Designing a nanobody against a putative Bacteroidota endonuclease

The target, a putative endonuclease from Bacteroidota: MYTKPYFVYILTNELMTVLYTGVTNDLEQRITEHYKQRGQNTSFAGRYNVYHLLYYEPYKYINEAIAREKEIKGLTREKKMKMINEMNPRLEFLNKEICGCWPPRDLPGRY

The starting nanobody, numbered sequentially rather than by an antibody scheme: EVQLVESGGGLVQPGGSLTLSCAASGFDVRDSTMAWYRQAPGKKRELVAAIFGNGFALYMDSVKGRFTISRDNAKNSVYLQMNSLRAEDTAVYYCARSGRSQLGIDSWGQGTLVTVSS

Computed backbone of the complex, before any changes:
């Protein structure tokens, strides 16, 4: 039986001054949605261009992912960055790895 | 050219252990999600374990605690350590690479047979 994983993920802006934690069942689609909202005042993530992927954790079950998301949101910035560094020591944006190409092709609108 | 070559299958008694190996070429195993699937006679191919680019792993419930997926970046290889083998683990085991984030497999090995015989 084929089962898609759930992902807990952390996004940031270019200068890494903002960290955004979320959960999704489709990481590629979710990151693309954040990118489409870049520069828009309709959300905090859009206003501050928060679409660069720094970190992800896969889970088989949604309740595990939700529990982990809650745990991460409760960490200090220092603890979050230490966790990210252990798995991503070069602090590379992982969008291309996850999506295959980055930025996405053929998006409607400006940019 | 992407190639995945499995080895290490064989006949083993219940309770025994085997290590499967998957030698990869044409890409860096660090840059992909790698997985082991298995197919028993008359059954659909099913995910056994996956290892993601960041090193996190997932396992099917029936093998959790008995099987370990790992990779060796210097050898560009992925392994499946199988302990406490049971008759129901008998299958052809396939190494696989995901070309997308959601375990959309774009490359398969030829498979290696594991037989657990009581």
């Amino acid at each position: 039986m084929y089962t898609k994983p759930y992902f807990v993920y952390i996004l940031t802006n270019e200068l890494m001054t903002v960290l955004y934690t979320g959960v999704t069942n489709d990481l590629e689609q979710r990151i693309t949605e954040h990118y489409k909202q870049r520069g828009q005042n309709t959300s905090f993530a859009g206003r501050y261009n928060v679409y660069h992927l720094l970190y992800y954790e896969p889970y088989k079950y949604i309740n595990e992912a939700i529990a982990r998301e809650k745990e991460i949101k409760g960490l200090t910035r220092e603890k979050k960055m230490k966790m990210i560094n252990e798995m991503n020591p070069r602090l590379e944006f992982l969008n291309k790895e996850i999506c295959g190409c980055w930025p996405p092709r053929d998006l409607p609108g400006r940019y | 050219e992407v190639q995945l070559v499995e080895s290490g299958g064989g006949l083993v008694q219940p309770g025994g252990s085997l290590t499967l190996s998957c030698a990869a070429s044409g890409f860096d195993v660090r840059d992909s999600t790698m997985a082991w699937y298995r197919q028993a006679p008359g059954k659909k191919r099913e995910l056994v374990a996956a290892i993601f680019g960041n090193g996190f792993a997932l396992y099917m419930d029936s093998v959790k605690g008995r099987f370990t997926i790992s990779r060796d970046n210097a050898k560009n290889s992925v392994y499946l350590q199988m302990n406490s083998l049971r008759a129901e683990d008998t299958a052809v085991y396939y190494c696989a690479r995901s070309g997308r984030s959601q375990l959309g497999i774009d490359s398969w090995g030829q498979g290696t047979l594991v037989t657990v015989s009581s």

All structures and changes in binding described here came from prediction, not experiment.

1. The first variant combined G53L in CDR2 with G104E in CDR3. The binder's G53 had only grazed target Y56 and E97, and its G104 had grazed target Y2. The result was a better predicted binder and became the running best. L53 rested against target E97, while E104 added little contact. The binder's R100 gave up a salt bridge with target E28 to hydrogen-bond to the backbone of E97 and lie against I98. Leucine may have filled space that glycine left empty, though neither mutation was tested alone.

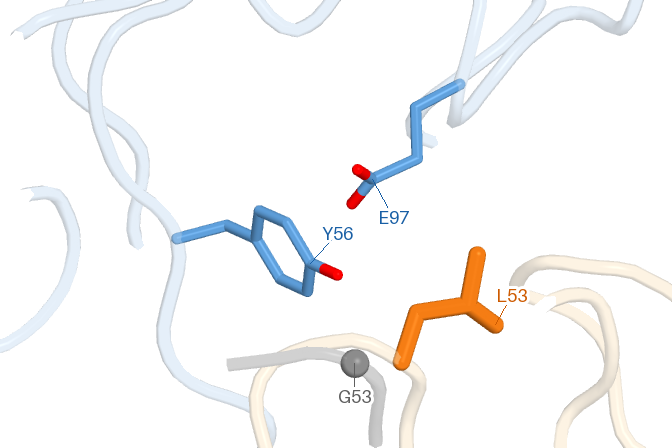
G53L beside target Y56 and E97, with the old side chain in gray, the new one in orange and target residues in blue. These views use one predicted model apiece and draw its polar contacts as dashes; the discussion ignores those that don't recur across predictions.

2. L53F and E104L revisited those positions, replacing the leucine against target E97 and the glutamate near target Y2. This variant was a poorer predicted binder, and both mutations were dropped. F53 reached target I98 as well as E97, but the binder's R100 lost its hold on those same residues. L104 stayed peripheral. The larger ring may have crowded out the arginine.

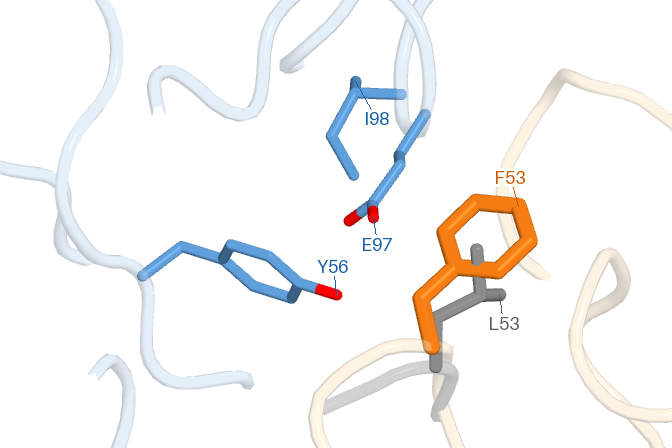
L53F with target Y56, E97 and I98.

3. Y59F and E104S changed binder residues that only brushed target K60 and Y2, respectively. Predicted binding was about the same, so the running best stood. F59 remained at the fringe and S104 made no lasting contact, suggesting that neither the tyrosine hydroxyl nor the glutamate had contributed much.

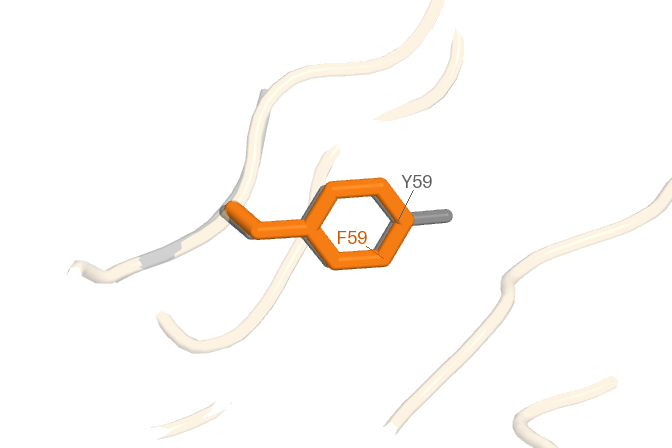
Y59F, with no target residue near enough to be drawn.

4. F52V was paired with L53Y. The binder's F52 had nestled against target P5, F7 and P58, with L53 against target E97. The pair made a much poorer predicted binder and was discarded. No reliable arrangement of the complex emerged. Valine may have been too short to cover the nonpolar patch, and tyrosine may have shared phenylalanine's apparent problem of bulk at position 53.

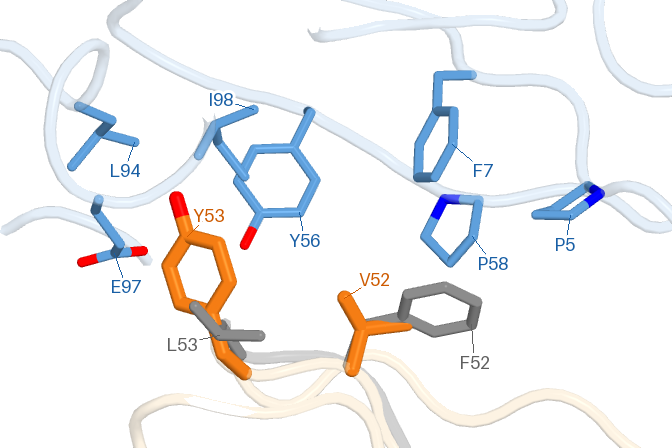
F52V and L53Y laid onto the earlier design's pose, near target P5, F7, P58 and E97.

5. Next came F56I and L58Y. In the running best, F56 lay across target E57, P58 and M87, and L58 against target P58 and Y59. This was a far poorer predicted binder and was not kept. It could not be placed on the target with confidence, leaving the cause uncertain. Branched isoleucine or bulky tyrosine might have fitted badly around target P58.

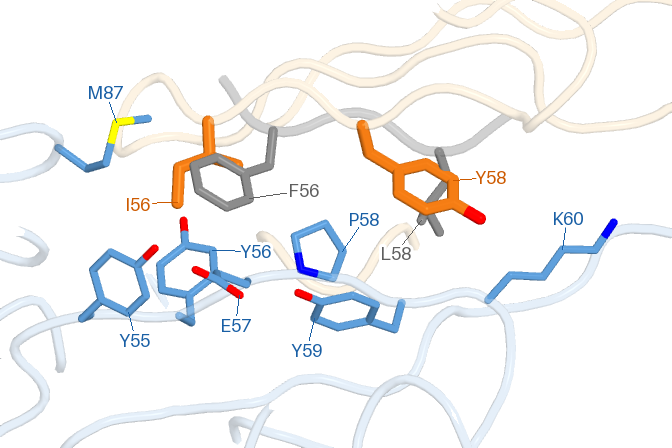
F56I and L58Y with target E57, P58, Y59 and M87.

6. F56Y added a hydroxyl to the ring lying on target E57, P58 and M87, while S101D replaced a serine touching target F7. The variant was rejected as a much poorer predicted binder. The new tyrosine kept the ring's contacts and hydrogen-bonded to target Y55. D101, however, sat close to target D26, and the binder's R100 left target E97 and I98 for E28. Repulsion between the aspartates plausibly outweighed any benefit from the new hydrogen bond.

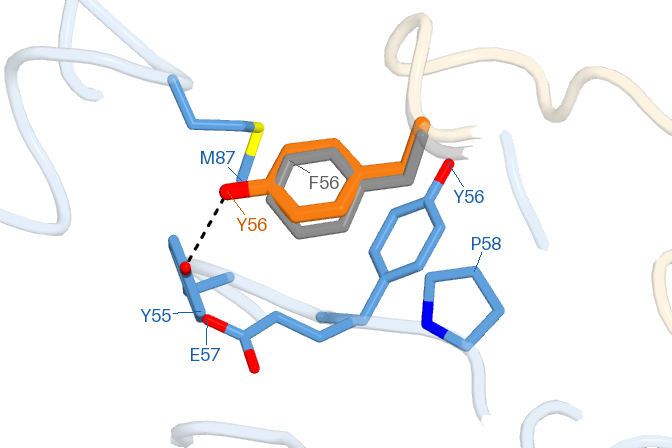
F56Y with target Y55, E57, P58 and M87.

7. L53A and F56A trimmed the leucine on target E97 and the ring on target E57, P58 and M87. The outcome was a comparable predicted binder, which did not displace the running best. A53 still reached target E97, and A56 kept only P58. CDR3 rearranged its contacts: R100 moved to a salt bridge with target D26, and the S101 backbone hydrogen-bonded to target E28. Either the larger side chains were dispensable or these new contacts compensated.

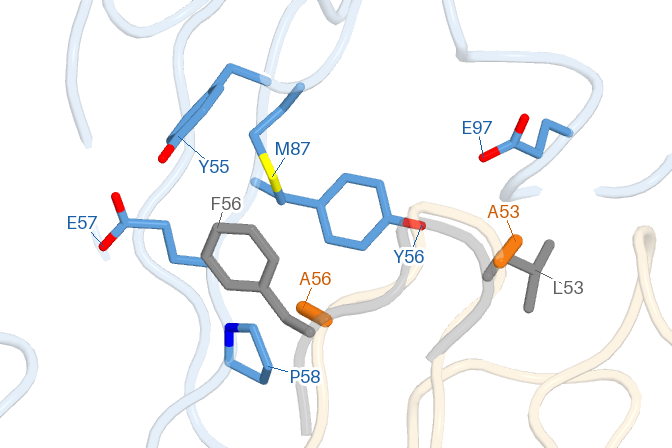
L53A and F56A with target E57, P58, M87 and E97.

8. N54Y and R100M replaced hydrogen-bonding residues. The binder's N54 had bonded to target Y56 through its own backbone and also to that tyrosine's backbone. R100 had bonded to the backbone of target E97 and lain along I98 and G100. A far poorer predicted binder resulted, and neither mutation was retained. Y54 leaned on target M87 and L94, and M100 on target I98, without those hydrogen bonds. Nonpolar contact apparently could not substitute for them.

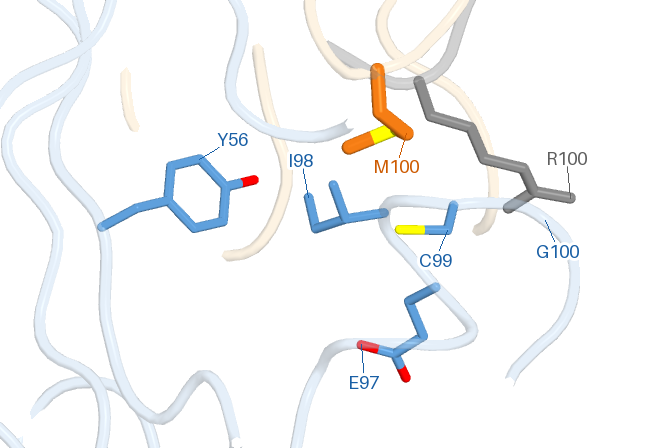
R100M with target E97, I98 and G100.

9. N54Y returned with L53A, altering the binder residues that met target Y56 and E97, respectively. This too was a much poorer predicted binder and was set aside. Y54 touched target Y56, M87 and L94 but lacked asparagine's hydrogen bonds, and the binder's R100 lost its contacts. Since L53A had been tolerated in variant 7, the loss of N54 was the likelier cause.

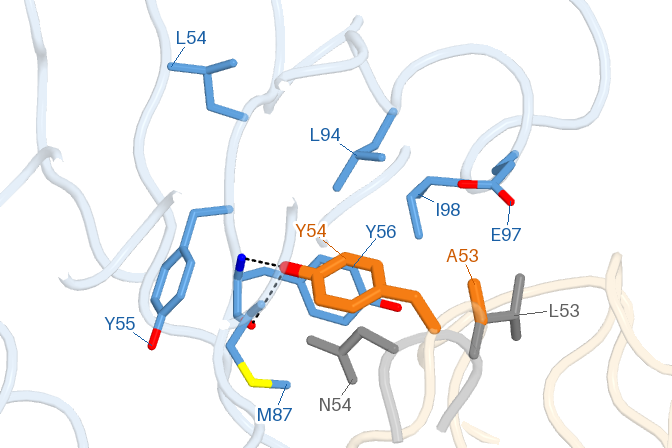
N54Y and L53A with target Y56, M87, L94 and E97.

10. F52L and S101Q both changed binder residues touching target F7, with F52 also covering P5 and P58. The variant was a far poorer predicted binder, leaving the running best in place. There was no trustworthy model of its interface. Leucine may have lacked the ring's broad, flat surface, or glutamine may have needed more room than serine.

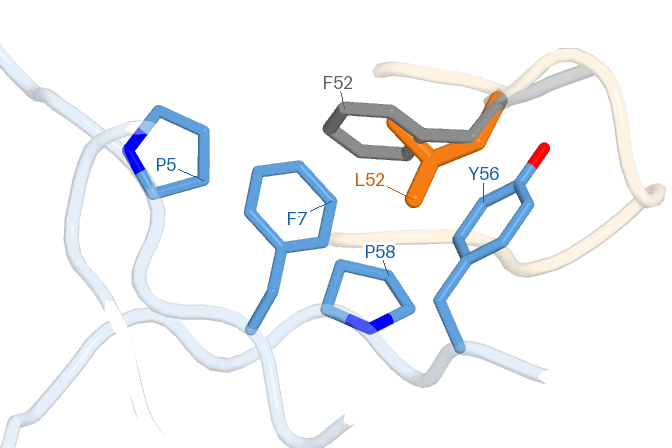
F52L laid onto the earlier design's pose, with target P5, F7, Y56 and P58.

11. F56A was tried again, now with Q102K. The binder's F56 had covered target E57, P58 and M87, while Q102 had only skimmed target K4, N25 and D26. Together they gave a better predicted binder, and both joined G53L and G104E in the running best. K102 formed a salt bridge with target D26, and A56 still touched P58. The binder's Y37 and L103 picked up target M1 and T3, respectively, although its D61 lost a salt bridge to target K60. The new charge pair was a plausible source of the gain, but Q102K was never tested alone.

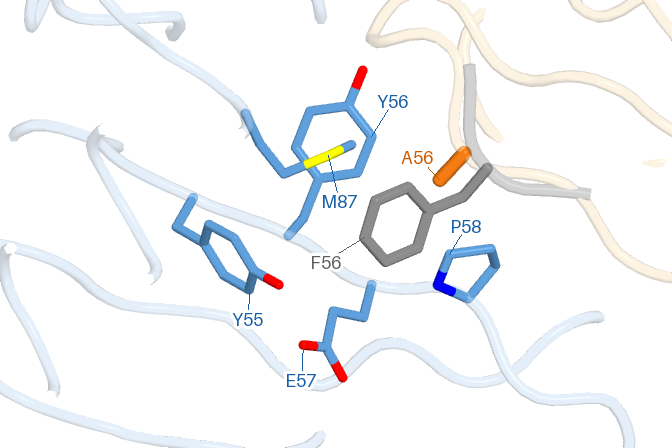
F56A with target E57, P58 and M87.

12. R100L removed the arginine that bonded to the backbone of target E97 and touched I98 and G100, while E104R reversed the charge beside target Y2. This much poorer predicted binder was dropped. L100 retained only target I98, and R104 still lay against Y2. As with methionine earlier, a nonpolar side chain at binder position 100 could not donate the hydrogen bond, which probably contributed.

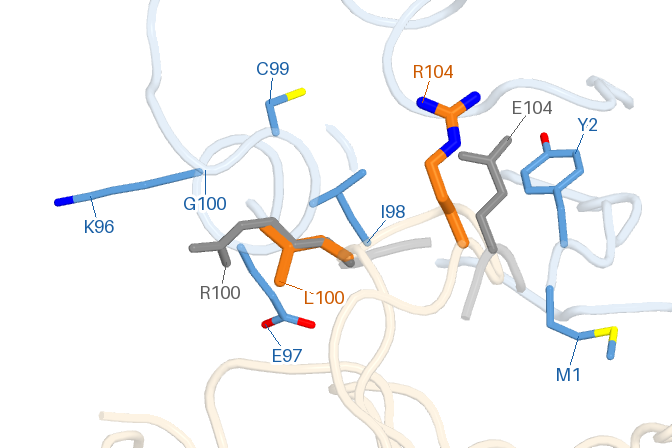
R100L and E104R with target Y2, E97, I98 and G100.

13. K102G and L103W exchanged the lysine paired with target D26 and the leucine resting on target T3 and P5. They produced a far poorer predicted binder and went no further. W103 hydrogen-bonded to the backbone of target T3 and met K4 and P5, but G102 had no stable partner. Contacts with target M1, Y2 and F7 also disappeared. Losing the salt bridge likely hurt, and a flexible glycine beside a bulky tryptophan may have unsettled the loop.

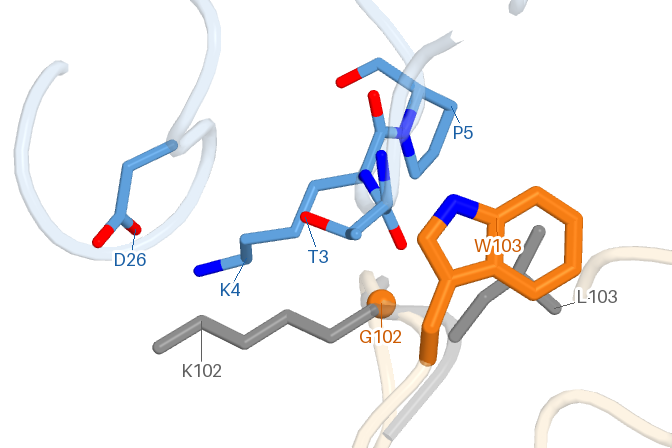
K102G and L103W with target T3, K4, P5 and D26.

14. L58F and S101T enlarged the leucine on target P58 and Y59 and the serine on target F7 and I98. The running best survived, as this was a much poorer predicted binder. F58 traded target Y59 for P5 and K60, and T101 added target L27. Meanwhile, the binder's Y37 and L103 lost target M1 and T3. The contacts did not readily explain so large a drop, though extra bulk may have disturbed the fit.

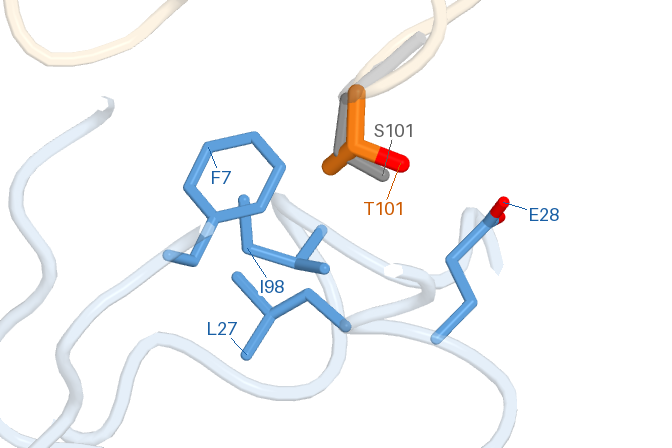
S101T with target F7, L27, E28 and I98.

15. L58D put an acid in place of the leucine on target P58 and Y59, and E104Q neutralized the glutamate on target Y2. The variant proved a far poorer predicted binder and was discarded. Its position on the target was uncertain. Because binder position 104 had earlier tolerated serine, the stronger suspect was aspartate, whose charge would be costly to bury against proline and tyrosine rings.

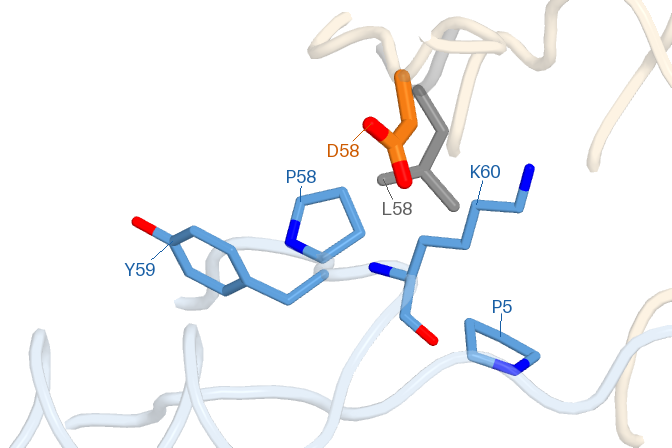
L58D laid onto the earlier design's pose, with target P5, P58, Y59 and K60.

16. N54I and L103H replaced the asparagine bonded to target Y56 and the leucine against target T3 and P5. A much poorer predicted binder followed, and it was not kept. I54 touched target Y55, Y56 and M87 without hydrogen bonding, while H103 met target Y2, K4, P5 and F7. The binder's R100 also lost its bond to target E97. Together with the N54Y variants, this suggested that position 54 needed asparagine's polar interactions more than added surface.

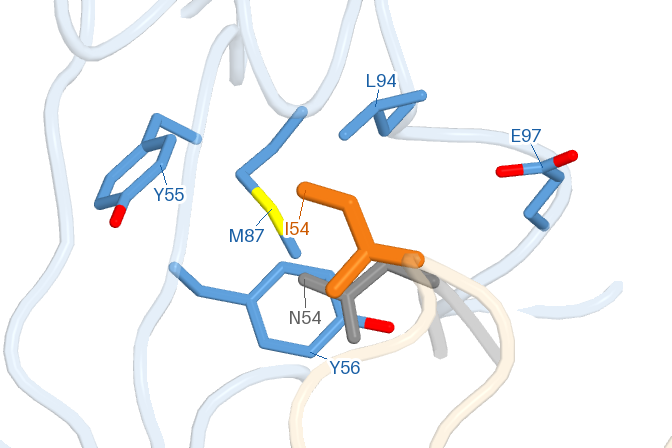
N54I with target Y55, Y56 and M87.

17. F52M and K102N changed the ring on target P5, F7 and P58 and the lysine paired with target D26. The combination was a far poorer predicted binder and was rejected. The nanobody shifted, bringing M52 to target Y56, N102 to target I98, and framework R45 to target Y2 and T3. Its N54 lost the hydrogen bonds to target Y56. Removing both ring and charge may have released the anchors that set its orientation.

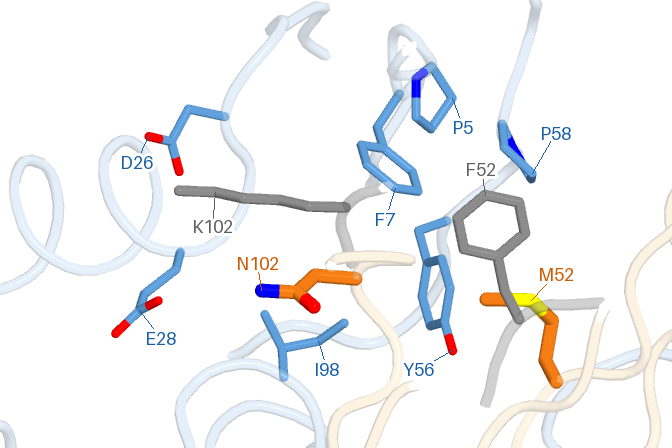
F52M and K102N with target P5, F7, D26, Y56, P58 and I98.

18. L58H came with I105D. The binder's L58 had sat against target P58 and Y59, whereas I105 had scarcely reached target M1. This was a much poorer predicted binder, so the running best stayed. No dependable bound structure was obtained. Polar histidine may have suited the leucine's site badly, though the new charge in CDR3 could also have been responsible.

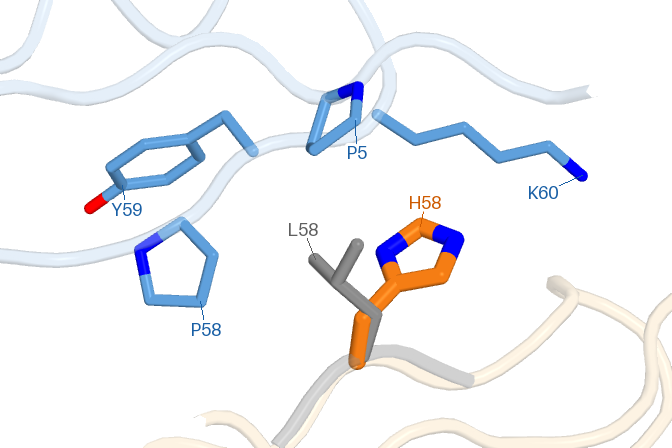
L58H laid onto the earlier design's pose, with target P5, P58, Y59 and K60.

19. D28T changed a CDR1 residue with no lasting target contact, and I105V shortened the isoleucine that brushed target M1. The variant was a better predicted binder and became the running best. Neither T28 nor V105 touched the target steadily, so their contacts did not explain the gain. An indirect effect on loop shape or overall charge was possible.

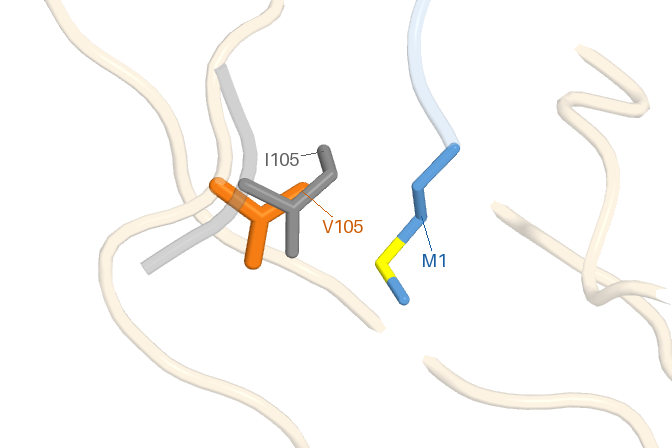
I105V with target M1.

The best design overall was variant 19, a far better predicted binder than the starting nanobody, with a confidently modelled interface. It carried D28T, G53L, F56A, Q102K, G104E and I105V.

Its sequence: EVQLVESGGGLVQPGGSLTLSCAASGFTVRDSTMAWYRQAPGKKRELVAAIFLNGAALYMDSVKGRFTISRDNAKNSVYLQMNSLRAEDTAVYYCARSGRSKLEVDSWGQGTLVTVSS

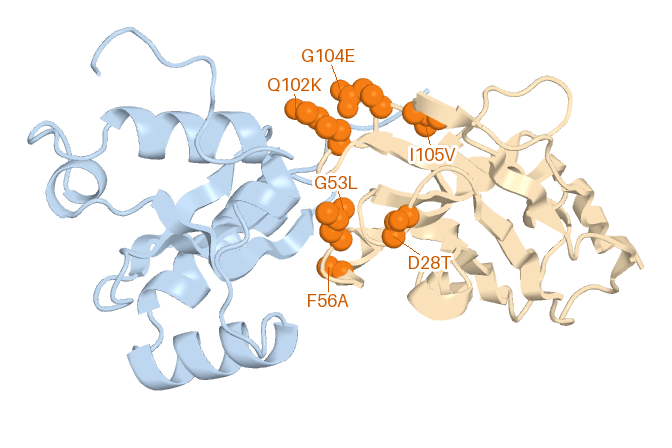
The final complex, with the target in pale blue, the binder in pale orange and side chains that differ from the start as orange spheres.

Against this target, the predictions favored a CDR2 combining close nonpolar fit with backbone hydrogen bonding. That meant an aromatic F52 on target P5, F7 and P58, a small, polar N54 bonded to target Y56, and an aliphatic L58 on target P58 and Y59. Every variant that replaced one of these was a much poorer predicted binder, though each carried a second mutation. Leucine suited binder position 53 beside target E97, and alanine sufficed at position 56.

In CDR3, the predictions favored R100 reaching the backbone of target E97, a small S101 beside target F7, a positive K102 opposite target D26, and L103 against the target's N-terminal stretch. Around this core in the final model, the binder's R30 formed a salt bridge with target E97, its D61 hydrogen-bonded to target Y61, and its Y37 and W108 rested on target M1.

The predictions argued against aromatic rings at binder position 53, larger or polar residues at 58, and added bulk or negative charge at 101. They also disfavored trading the hydrogen bonds at 54 and 100 for nonpolar contact, even when the replacement touched more of the target.